Edits to a minibinder against a Streptomyces transcriptional activator domain protein

The binder covered a mostly helical surface of its target, a bacterial transcriptional activator domain-containing protein from Streptomyces. One target helix presented a strip of leucine, valine and isoleucine side chains, with charged residues along its edges and an aromatic-rich stretch just before it. All structures and changes in binding described here came from computation, and none was measured.

Target sequence: MRALDLAAASLAKADPDLPRSSWIAFYGPAELFALTAIVRDRLGDAADAEAASFQALAVLPETFRRNRALTTARLSLAQLHQGDVELATVTTAKVFDEMRGAPLPGRMRLLLGEFHRDLITLAPGSAIAMDWADRYRTEWSRP

Starting design, a 66-residue minibinder: LERIRREHRRRGGTDEYFDDVLPLLIEEYLEVVEDKNADSGDEPPSVEEIEQNPFFQEVLAYFLNN

Predicted starting complex, target first:
């Protein structure tokens, strides 16, 4: 935190027109945990990614529904990558419930698309996968 | 950035792991910055600007050490 404040002040002196929010807006533990979860999952450390996702949810305010929904979707993907298909689909269902009536952000669509592809790879033709895909299609295709 | 790589080696880490982590962390860090800046209209930083950013370097050091 303090190193970021010093760096922002130094950059402001060197280039006062530099938009401070464009690259120093990433503050606080929720953003660090969320970033850690994403990268650990992409490196194949799904259990650590799940733990980081829970840490992010623990510090995110309840009113930050979009950020909480994104983090919950990341959590579900980490659970899926550990082979926990039933748990992962339950976790993803919470995302659909939280986002009901709201447009899905582009990052959410990409993440849920990844979840869908991995789900049908891990559990092809299962009732769980088919029920999830039906819900996903319904939520995504809403006008 | 090379200071963080030397510290990673000193702690027993490999250059292979460092080289795997760095591009993924940059990619995801940029996505977070772009998401937070979407309403402001600010242009996102380049890869070089991210690598030079002291906050990013602290995030990278945290990630490699934890």
């Amino acid at each position: 935190m303090r190193a970021l404040d010093l760096a922002a002040a130094s950059l402001a002196k060197a280039d006062p027109d530099l938009p401070r929010s464009s690259w120093i807006a990433f503050y606080g533990p929720a953003e660090l945990f969320a970033l850690t979860a994403i990268v650990r999952d992409r490196l194949g450390d799904a259990a650590d990614a799940e733990a980081a996702s829970f840490q992010a949810l623990a510090v995110l305010p309840e009113t930050f529904r979009r950020n909480r929904a994104l983090t919950t979707a990341r959590l579900s993907l980490a659970q899926l990558h550990q082979g926990d298909v039933e748990l992962a689909t339950v976790t993803t269902a919470k995302v659909f419930d939280e986002m009901r009536g709201a447009p899905l952000p582009g990052r959410m669509r990409l993440l849920l698309g990844e979840f869908h592809r991995d789900l049908i790879t891990l559990a092809p033709g299962s009732a769980i996968a088919m029920d999830w895909a039906d819900r996903y299609r319904t939520e995504w295709s809403r006008p | 950035l090379e200071r963080i790589r030397r510290e990673h080696r000193r702690r027993g880490g490999t250059d292979e792991y460092f080289d795997d982590v760095l591009p993924l962390l940059i990619e995801e860090y940029l996505e977070v910055v772009e998401d937070k800046n979407a309403d402001s209209g600010d242009e996102p930083p380049s890869v070089e600007e991210i690598e030079q950013n002291p906050f990013f370097q602290e995030v990278l050091a945290y990630f490699l050490n934890n």

The binder faced this surface mainly with its second and fourth helices. Each round was made from the running best and compared with it, beginning with the starting design.

Round 1. Val33Trp put a large aromatic ring on binder helix 2, where valine had rested against target Trp23. The edit was predicted to impair binding and was dropped. The variant could not be placed reliably on the target, so its contacts were unknown. The ring may have been hard to accommodate with the rest of the helix unchanged.

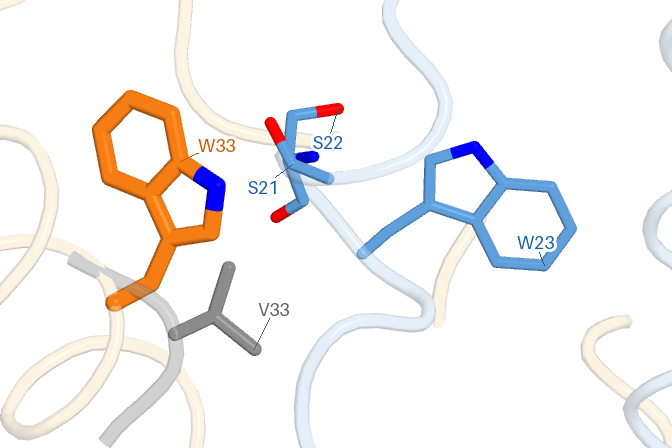
Val33Trp near target Ser21, Ser22 and Trp23, with the old side chain in gray, the new one in orange and target residues in blue. These views use one predicted model apiece and draw its polar contacts as dashes; some don't hold up in repeat predictions, and the text doesn't count them.

Round 2. Glu58Val replaced a glutamate on binder helix 4 that had only grazed target Ala3. This was predicted to impair binding. No dependable model of the complex emerged, and so faint a contact did not explain the result. Valine's weaker preference for helices may have contributed, as may the loss of a negative charge.

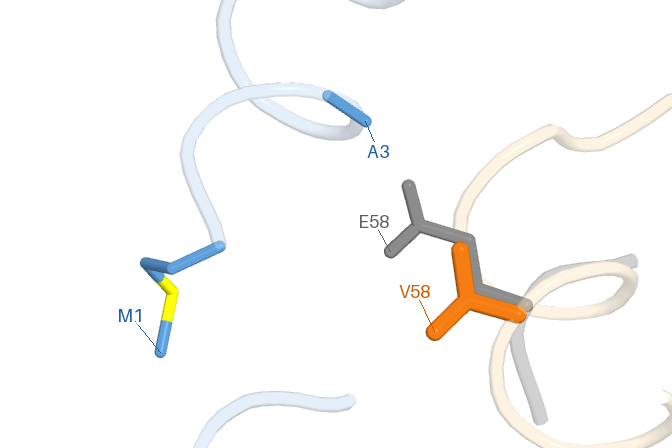
Glu58Val beside target Met1 and Ala3.

Round 3. Tyr62Phe removed the hydroxyl from a ring on binder helix 4 that had lightly touched target Leu32, Phe33 and Thr36. Small as it was, the edit was predicted to impair binding, and it left the binder's position uncertain. A polar tip may have suited a site that included a threonine, although no hydrogen bond from the tyrosine had been identified.

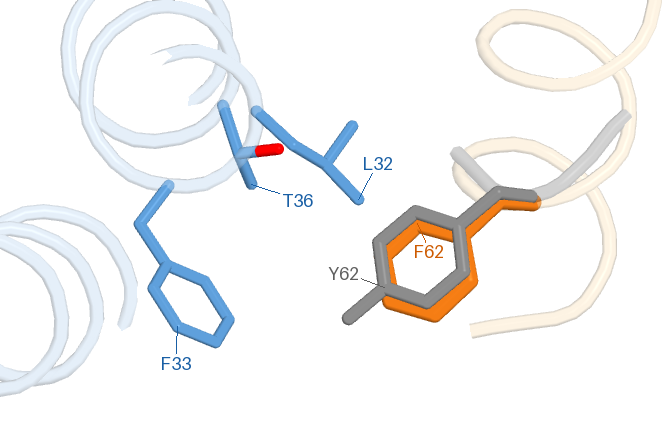
Tyr62Phe with target Leu32, Phe33 and Thr36.

Round 4. On binder helix 4, Phe55Ile exchanged a ring that had lain against target Phe26 for a branched aliphatic side chain. The exchange was predicted to impair binding. With no trustworthy structure for the variant, the reason could only be inferred: isoleucine offered less reach and no flat face to lay against the target.

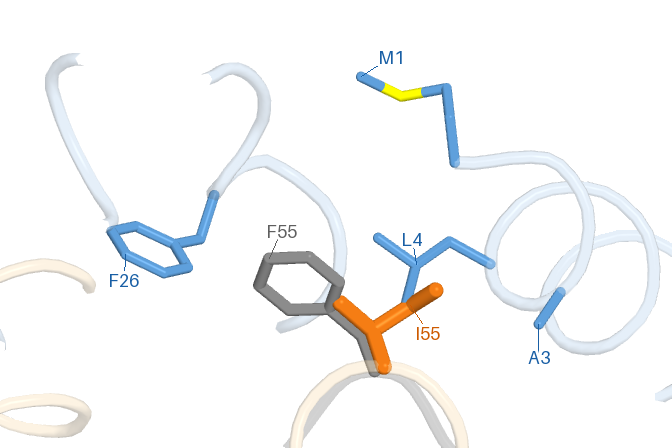
Phe55Ile among target Met1, Ala3, Leu4 and Phe26.

Round 5. Leu24Gln introduced an amide on binder helix 2, where leucine had nestled against target Arg42 and Leu43. Glutamine was predicted to impair binding, and its contacts could not be established. The target's leucine and the carbon stem of its arginine probably favored a nonpolar partner, since burying an amide without hydrogen bonds is costly.

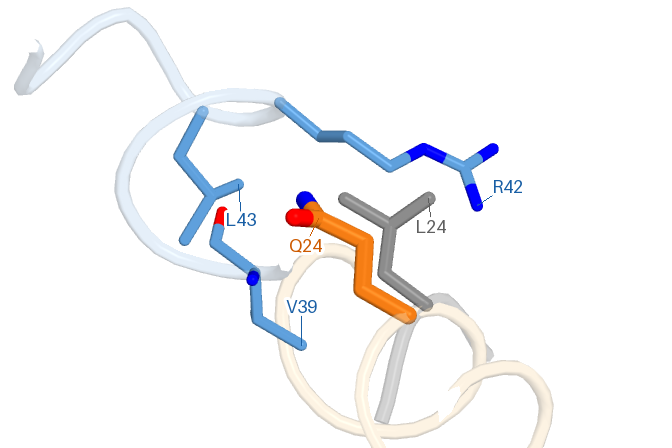
Leu24Gln next to target Val39, Arg42 and Leu43.

Round 6. Glu27Ala shortened a residue on binder helix 2 that had formed a salt bridge with target Arg42. The predicted effect was to impair binding. No clear bound arrangement was found, but alanine could not have kept the charge pair. Because alanine suits helices well, the missing salt bridge was a likelier cause than damage to the fold.

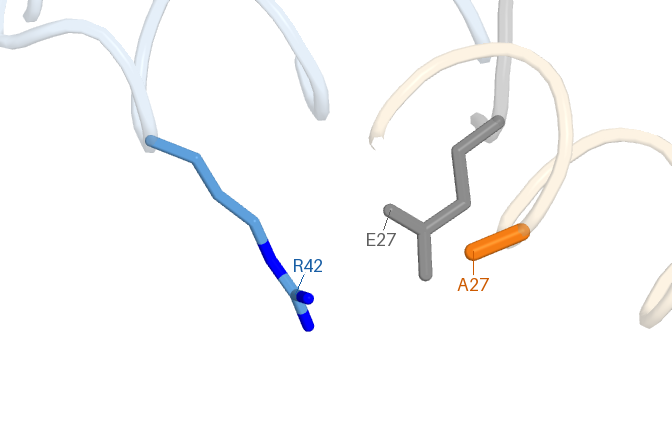
Glu27Ala and target Arg42.

Round 7. Glu58Arg reversed the charge at the binder position that had brushed target Ala3. The reversal was predicted to impair binding and gave no reliable placement. Again the contacts offered no explanation. Valine and arginine had little in common beyond removing the carboxylate, which suggested that the negative charge mattered, perhaps within the binder itself.

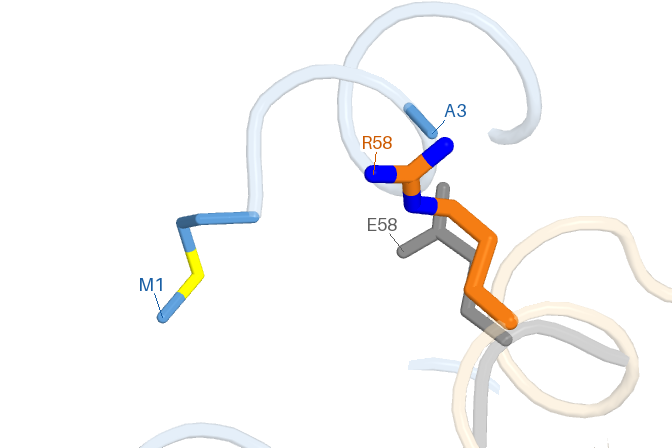
Glu58Arg near target Met1 and Ala3.

Round 8. Glu28Tyr + Phe55Tyr altered both contact helices. Binder Glu28 had lain across target Leu35, Ile38 and Val39 while pairing with Arg42, and binder Phe55 had met target Phe26. Together the edits were predicted to impair binding. The new contacts remained unresolved. A ring at position 28 might have crowded the target helix, but its effect could not be separated from that of the added hydroxyl at 55.

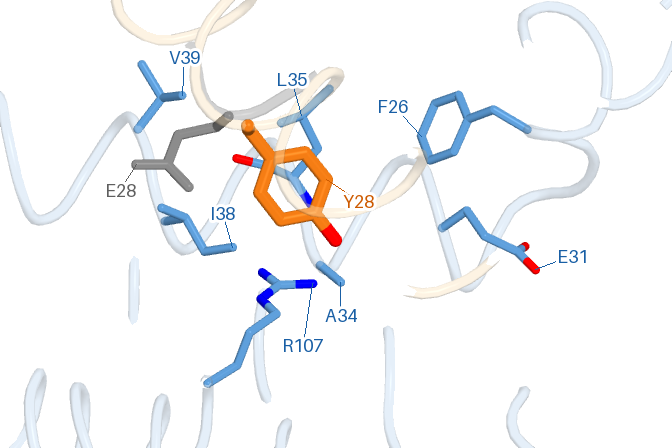
Glu28Tyr with target residues including Leu35, Ile38 and Val39.

Round 9. Leu25Lys placed a positive charge on binder helix 2, where leucine had sat against target Leu35 and Val39. It was predicted to impair binding severely, and the starting design remained the running best. The variant had no well-defined position on the target. Lysine would probably have had to shed water to enter this hydrophobic patch, with neither target residue able to compensate its charge.

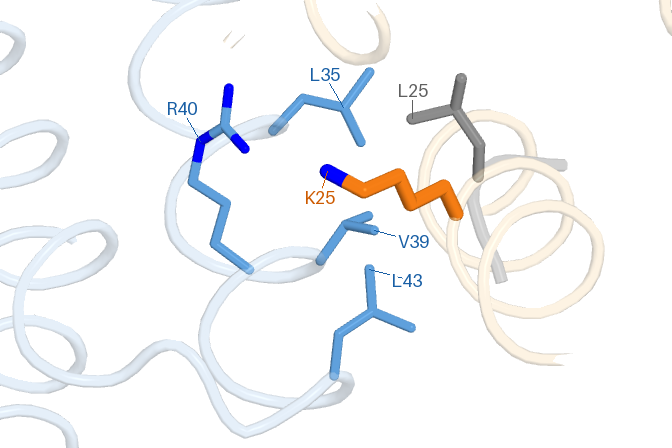
Leu25Lys alongside target Leu35, Val39, Arg40 and Leu43.

Round 10. Asp20Arg swapped a short acidic side chain on binder helix 2, in marginal contact with target Leu43, for a long basic one. The swap was predicted to improve binding, and this variant became the running best. Binder Arg20 packed against target Leu43, probably because its longer carbon chain reached nonpolar surface that aspartate could not cover. Contacts elsewhere also differed in this model: binder Tyr62 sat more firmly on the target, binder Phe55 met target Leu11, and binder Val33 and Pro45 no longer held against target Trp23.

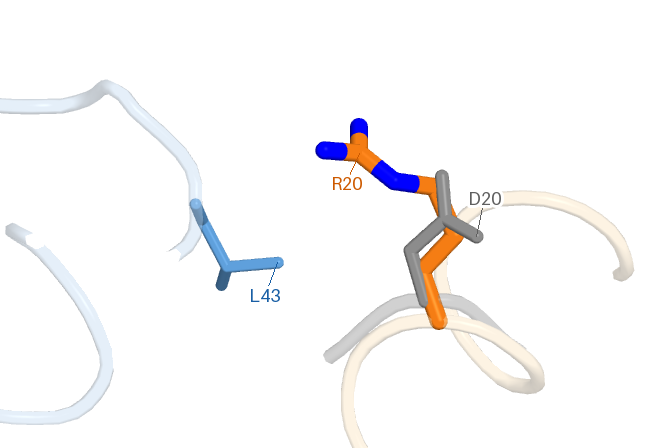
Asp20Arg beside target Leu43.

Round 11. Val33Trp was made on the design carrying Arg20, in which binder Val33 had no consistent target partner. Here it was predicted to impair binding greatly. The complex could not be modelled with confidence, and no lost valine contact accounted for the result. As in round 1, the unchanged neighboring residues may have held the helix in a position unsuited to the larger ring.

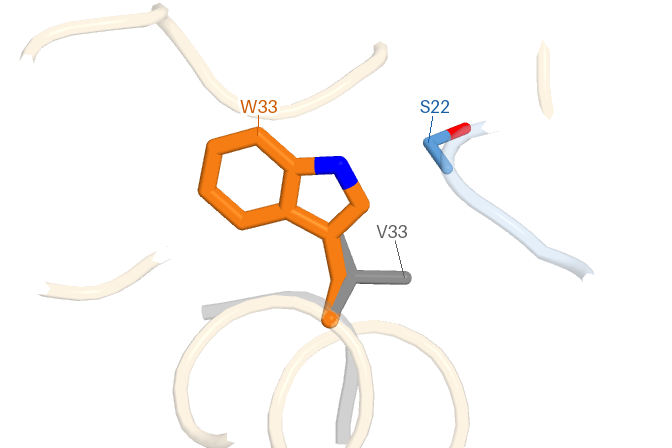
Val33Trp near target Ser22.

Round 12. Glu28Asp + Phe55Gly shortened one binder side chain and removed another. Glu28 had contacted target Leu35, Ile38 and Val39 and bridged to Arg42, while Phe55 had leaned on target Leu11. The pair was predicted to impair binding sharply, and no credible complex resulted. Aspartate might have held its charge too near the hydrophobic strip, while glycine gave up the ring and could have loosened helix 4. Either edit, or both, could have been responsible.

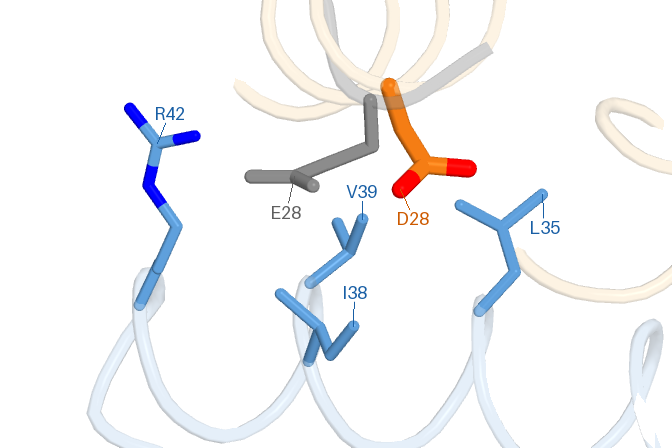
Glu28Asp with target Leu35, Ile38, Val39 and Arg42.

Round 13. Phe56Leu + Asn66Phe changed a binder helix 4 residue with no regular target contact, along with the binder's last residue, which had skimmed target Arg40. This combination was predicted to impair binding heavily. New contacts could not be assigned, and the old ones explained little. Phe56 may have supported the binder's own fold, but neither edit was tried alone.

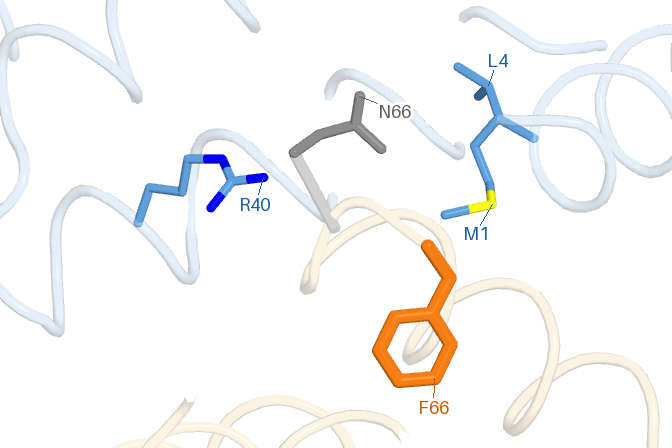
Asn66Phe near target Met1, Leu4 and Arg40.

Round 14. Tyr62Leu replaced the binder ring that now packed against target Leu32, Phe33 and Thr36. Leucine was predicted to impair binding. It contacted target Ala3 and Leu4 instead, which apparently did not make up for leaving the central helix. Read with round 3, this suggested that hydrophobicity alone was insufficient here and that the whole tyrosine side chain was preferred.

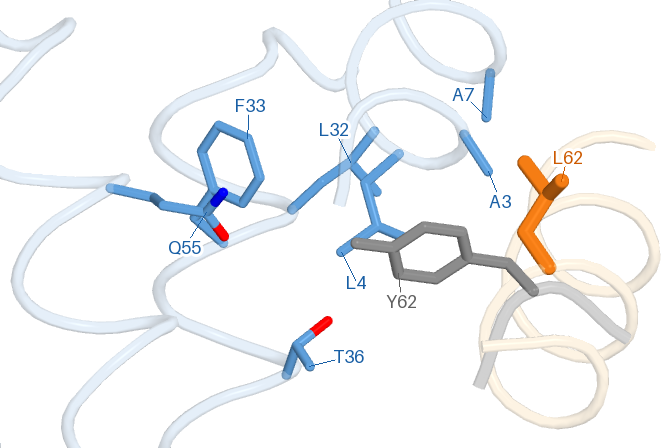
Tyr62Leu among target residues including Ala3, Leu4, Leu32, Phe33 and Thr36.

Round 15. Pro45Arg + Phe56Arg put arginines into a binder loop and helix 4, at positions without persistent target contacts in the running best. The two were predicted to impair binding by a wide margin. The bound arrangement was uncertain, and the interface gave no direct explanation. Freeing a loop from proline's constraint or charging a hydrophobic position could each have destabilized the binder.

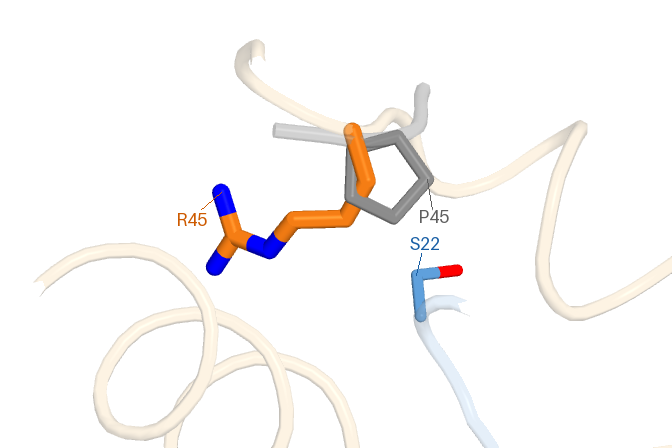
Pro45Arg and target Ser22.

Round 16. Val32Met + Val59Lys lengthened two binder valines, the first on helix 2 against target Phe26 and the second on helix 4 against target Leu32. Jointly they were predicted to impair binding strongly. Binder Met32 reached target Tyr27, Glu31 and Leu35, binder Lys59 stayed on target Leu32, and binder Asp35 gained a contact with target Arg107. The cost of a charge beside leucine may have outweighed the added contacts, though methionine could not be ruled out as a cause.

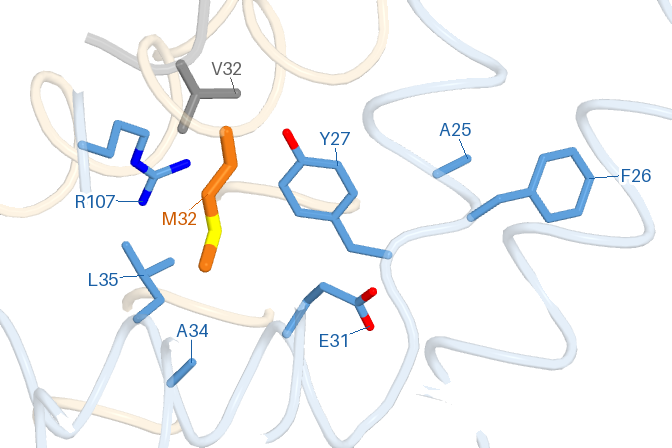
Val32Met with target residues including Phe26, Tyr27, Glu31, Leu35 and Arg107.

Round 17. Phe63Trp enlarged a residue on binder helix 4 that had fitted among target Thr36, Val39, Arg40 and Leu43 and made a backbone hydrogen bond to Arg40. Although it kept an aromatic ring, the edit was predicted to impair binding severely. No convincing placement was obtained. The site was probably matched closely to phenylalanine, with little room for the wider indole.

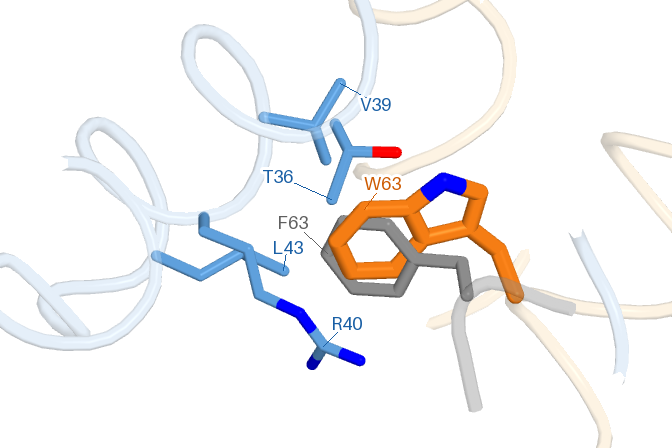
Phe63Trp among target Thr36, Val39, Arg40 and Leu43.

Round 18. Phe56His + Glu58Pro changed two residues of binder helix 4, neither in sustained contact with the target. They were predicted to impair binding greatly, leaving the design with Asp20Arg alone as the running best. There were no reliable new contacts to interpret. Proline could have disrupted the helix, and histidine could have weakened its packing. Every variant at position 56 had fared poorly, but each had carried a second edit.

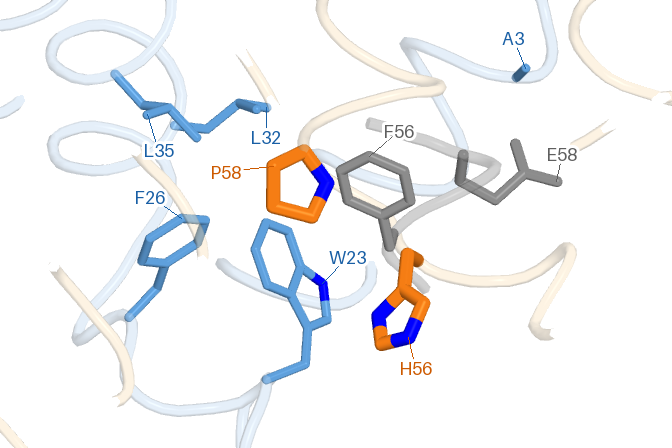
Phe56His + Glu58Pro with target Ala3, Trp23, Phe26, Leu32 and Leu35.

Round 19. Glu28Ala + Val33Trp made one side chain smaller and another larger on binder helix 2. Glu28 had spanned target Leu35, Ile38 and Val39 and formed a salt bridge with Arg42, whereas Val33 had lacked a stable partner. The pair was predicted to improve binding greatly, and both edits were kept. The binder shifted on the target, with Ala28 resting on target Ile38 and Trp33 only grazing target Tyr27. Binder Leu24 gained contact with target Val39, and binder Glu31 formed salt bridges with target Arg42 and Arg74. Alanine plausibly let the helix settle differently on the hydrophobic strip while another glutamate took over the charge pairing. Comparison with round 11 showed that Glu28Ala made the difference when Trp33 was present. Alanine was never tried alone, so whether tryptophan helped or was merely tolerated remained open.

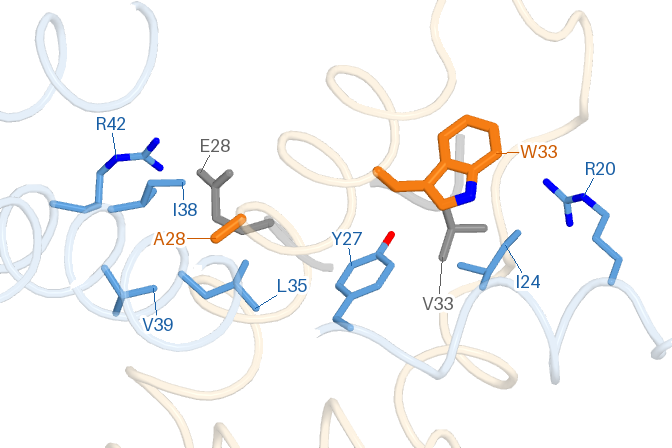
Glu28Ala + Val33Trp with target residues including Tyr27, Leu35, Ile38, Val39 and Arg42.

The best design overall carried Asp20Arg + Glu28Ala + Val33Trp and was predicted to bind far better than the starting design.

Final sequence: LERIRREHRRRGGTDEYFDRVLPLLIEAYLEVWEDKNADSGDEPPSVEEIEQNPFFQEVLAYFLNN

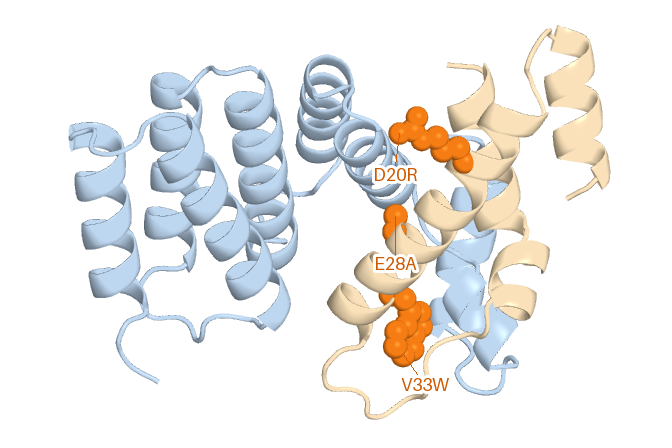
The whole final complex, with the target in pale blue, the binder in pale orange and side chains that differ from the start as orange spheres.

The predictions favored a binder that covered the target's strip of Leu32, Leu35, Ile38, Val39 and Leu43 with closely fitting nonpolar groups. On binder helix 2, that meant leucines at 24 and 25, a small alanine at 28 (tested only alongside Trp33), and Tyr17 and a long Arg20 against target Leu43. Binder Tyr29 and Val32 covered target Leu35. On binder helix 4, phenylalanines at 55 and 63 and tyrosine at 62 outperformed every replacement tried, and Val59 lay against target Leu32 and Leu35.

Around that strip, the favored design supplied complementary charges. Binder Glu27 paired with target Arg42, binder Glu31 with target Arg42 and Arg74, binder Glu34 and Asp35 with target Arg107, and binder Lys36 with target Glu31. Of these binder residues, only Glu27 was tested by an edit.

The predictions argued against polar or charged replacements for the binder's central leucines, against reshaping the aromatic contacts of helix 4, and against removing Glu27 or Glu58. On the weaker evidence of paired edits, they also disfavored lysine at 59, replacement of Phe56, and glycine or proline within helix 4. Tryptophan at binder position 33 was disfavored unless alanine at 28 came with it.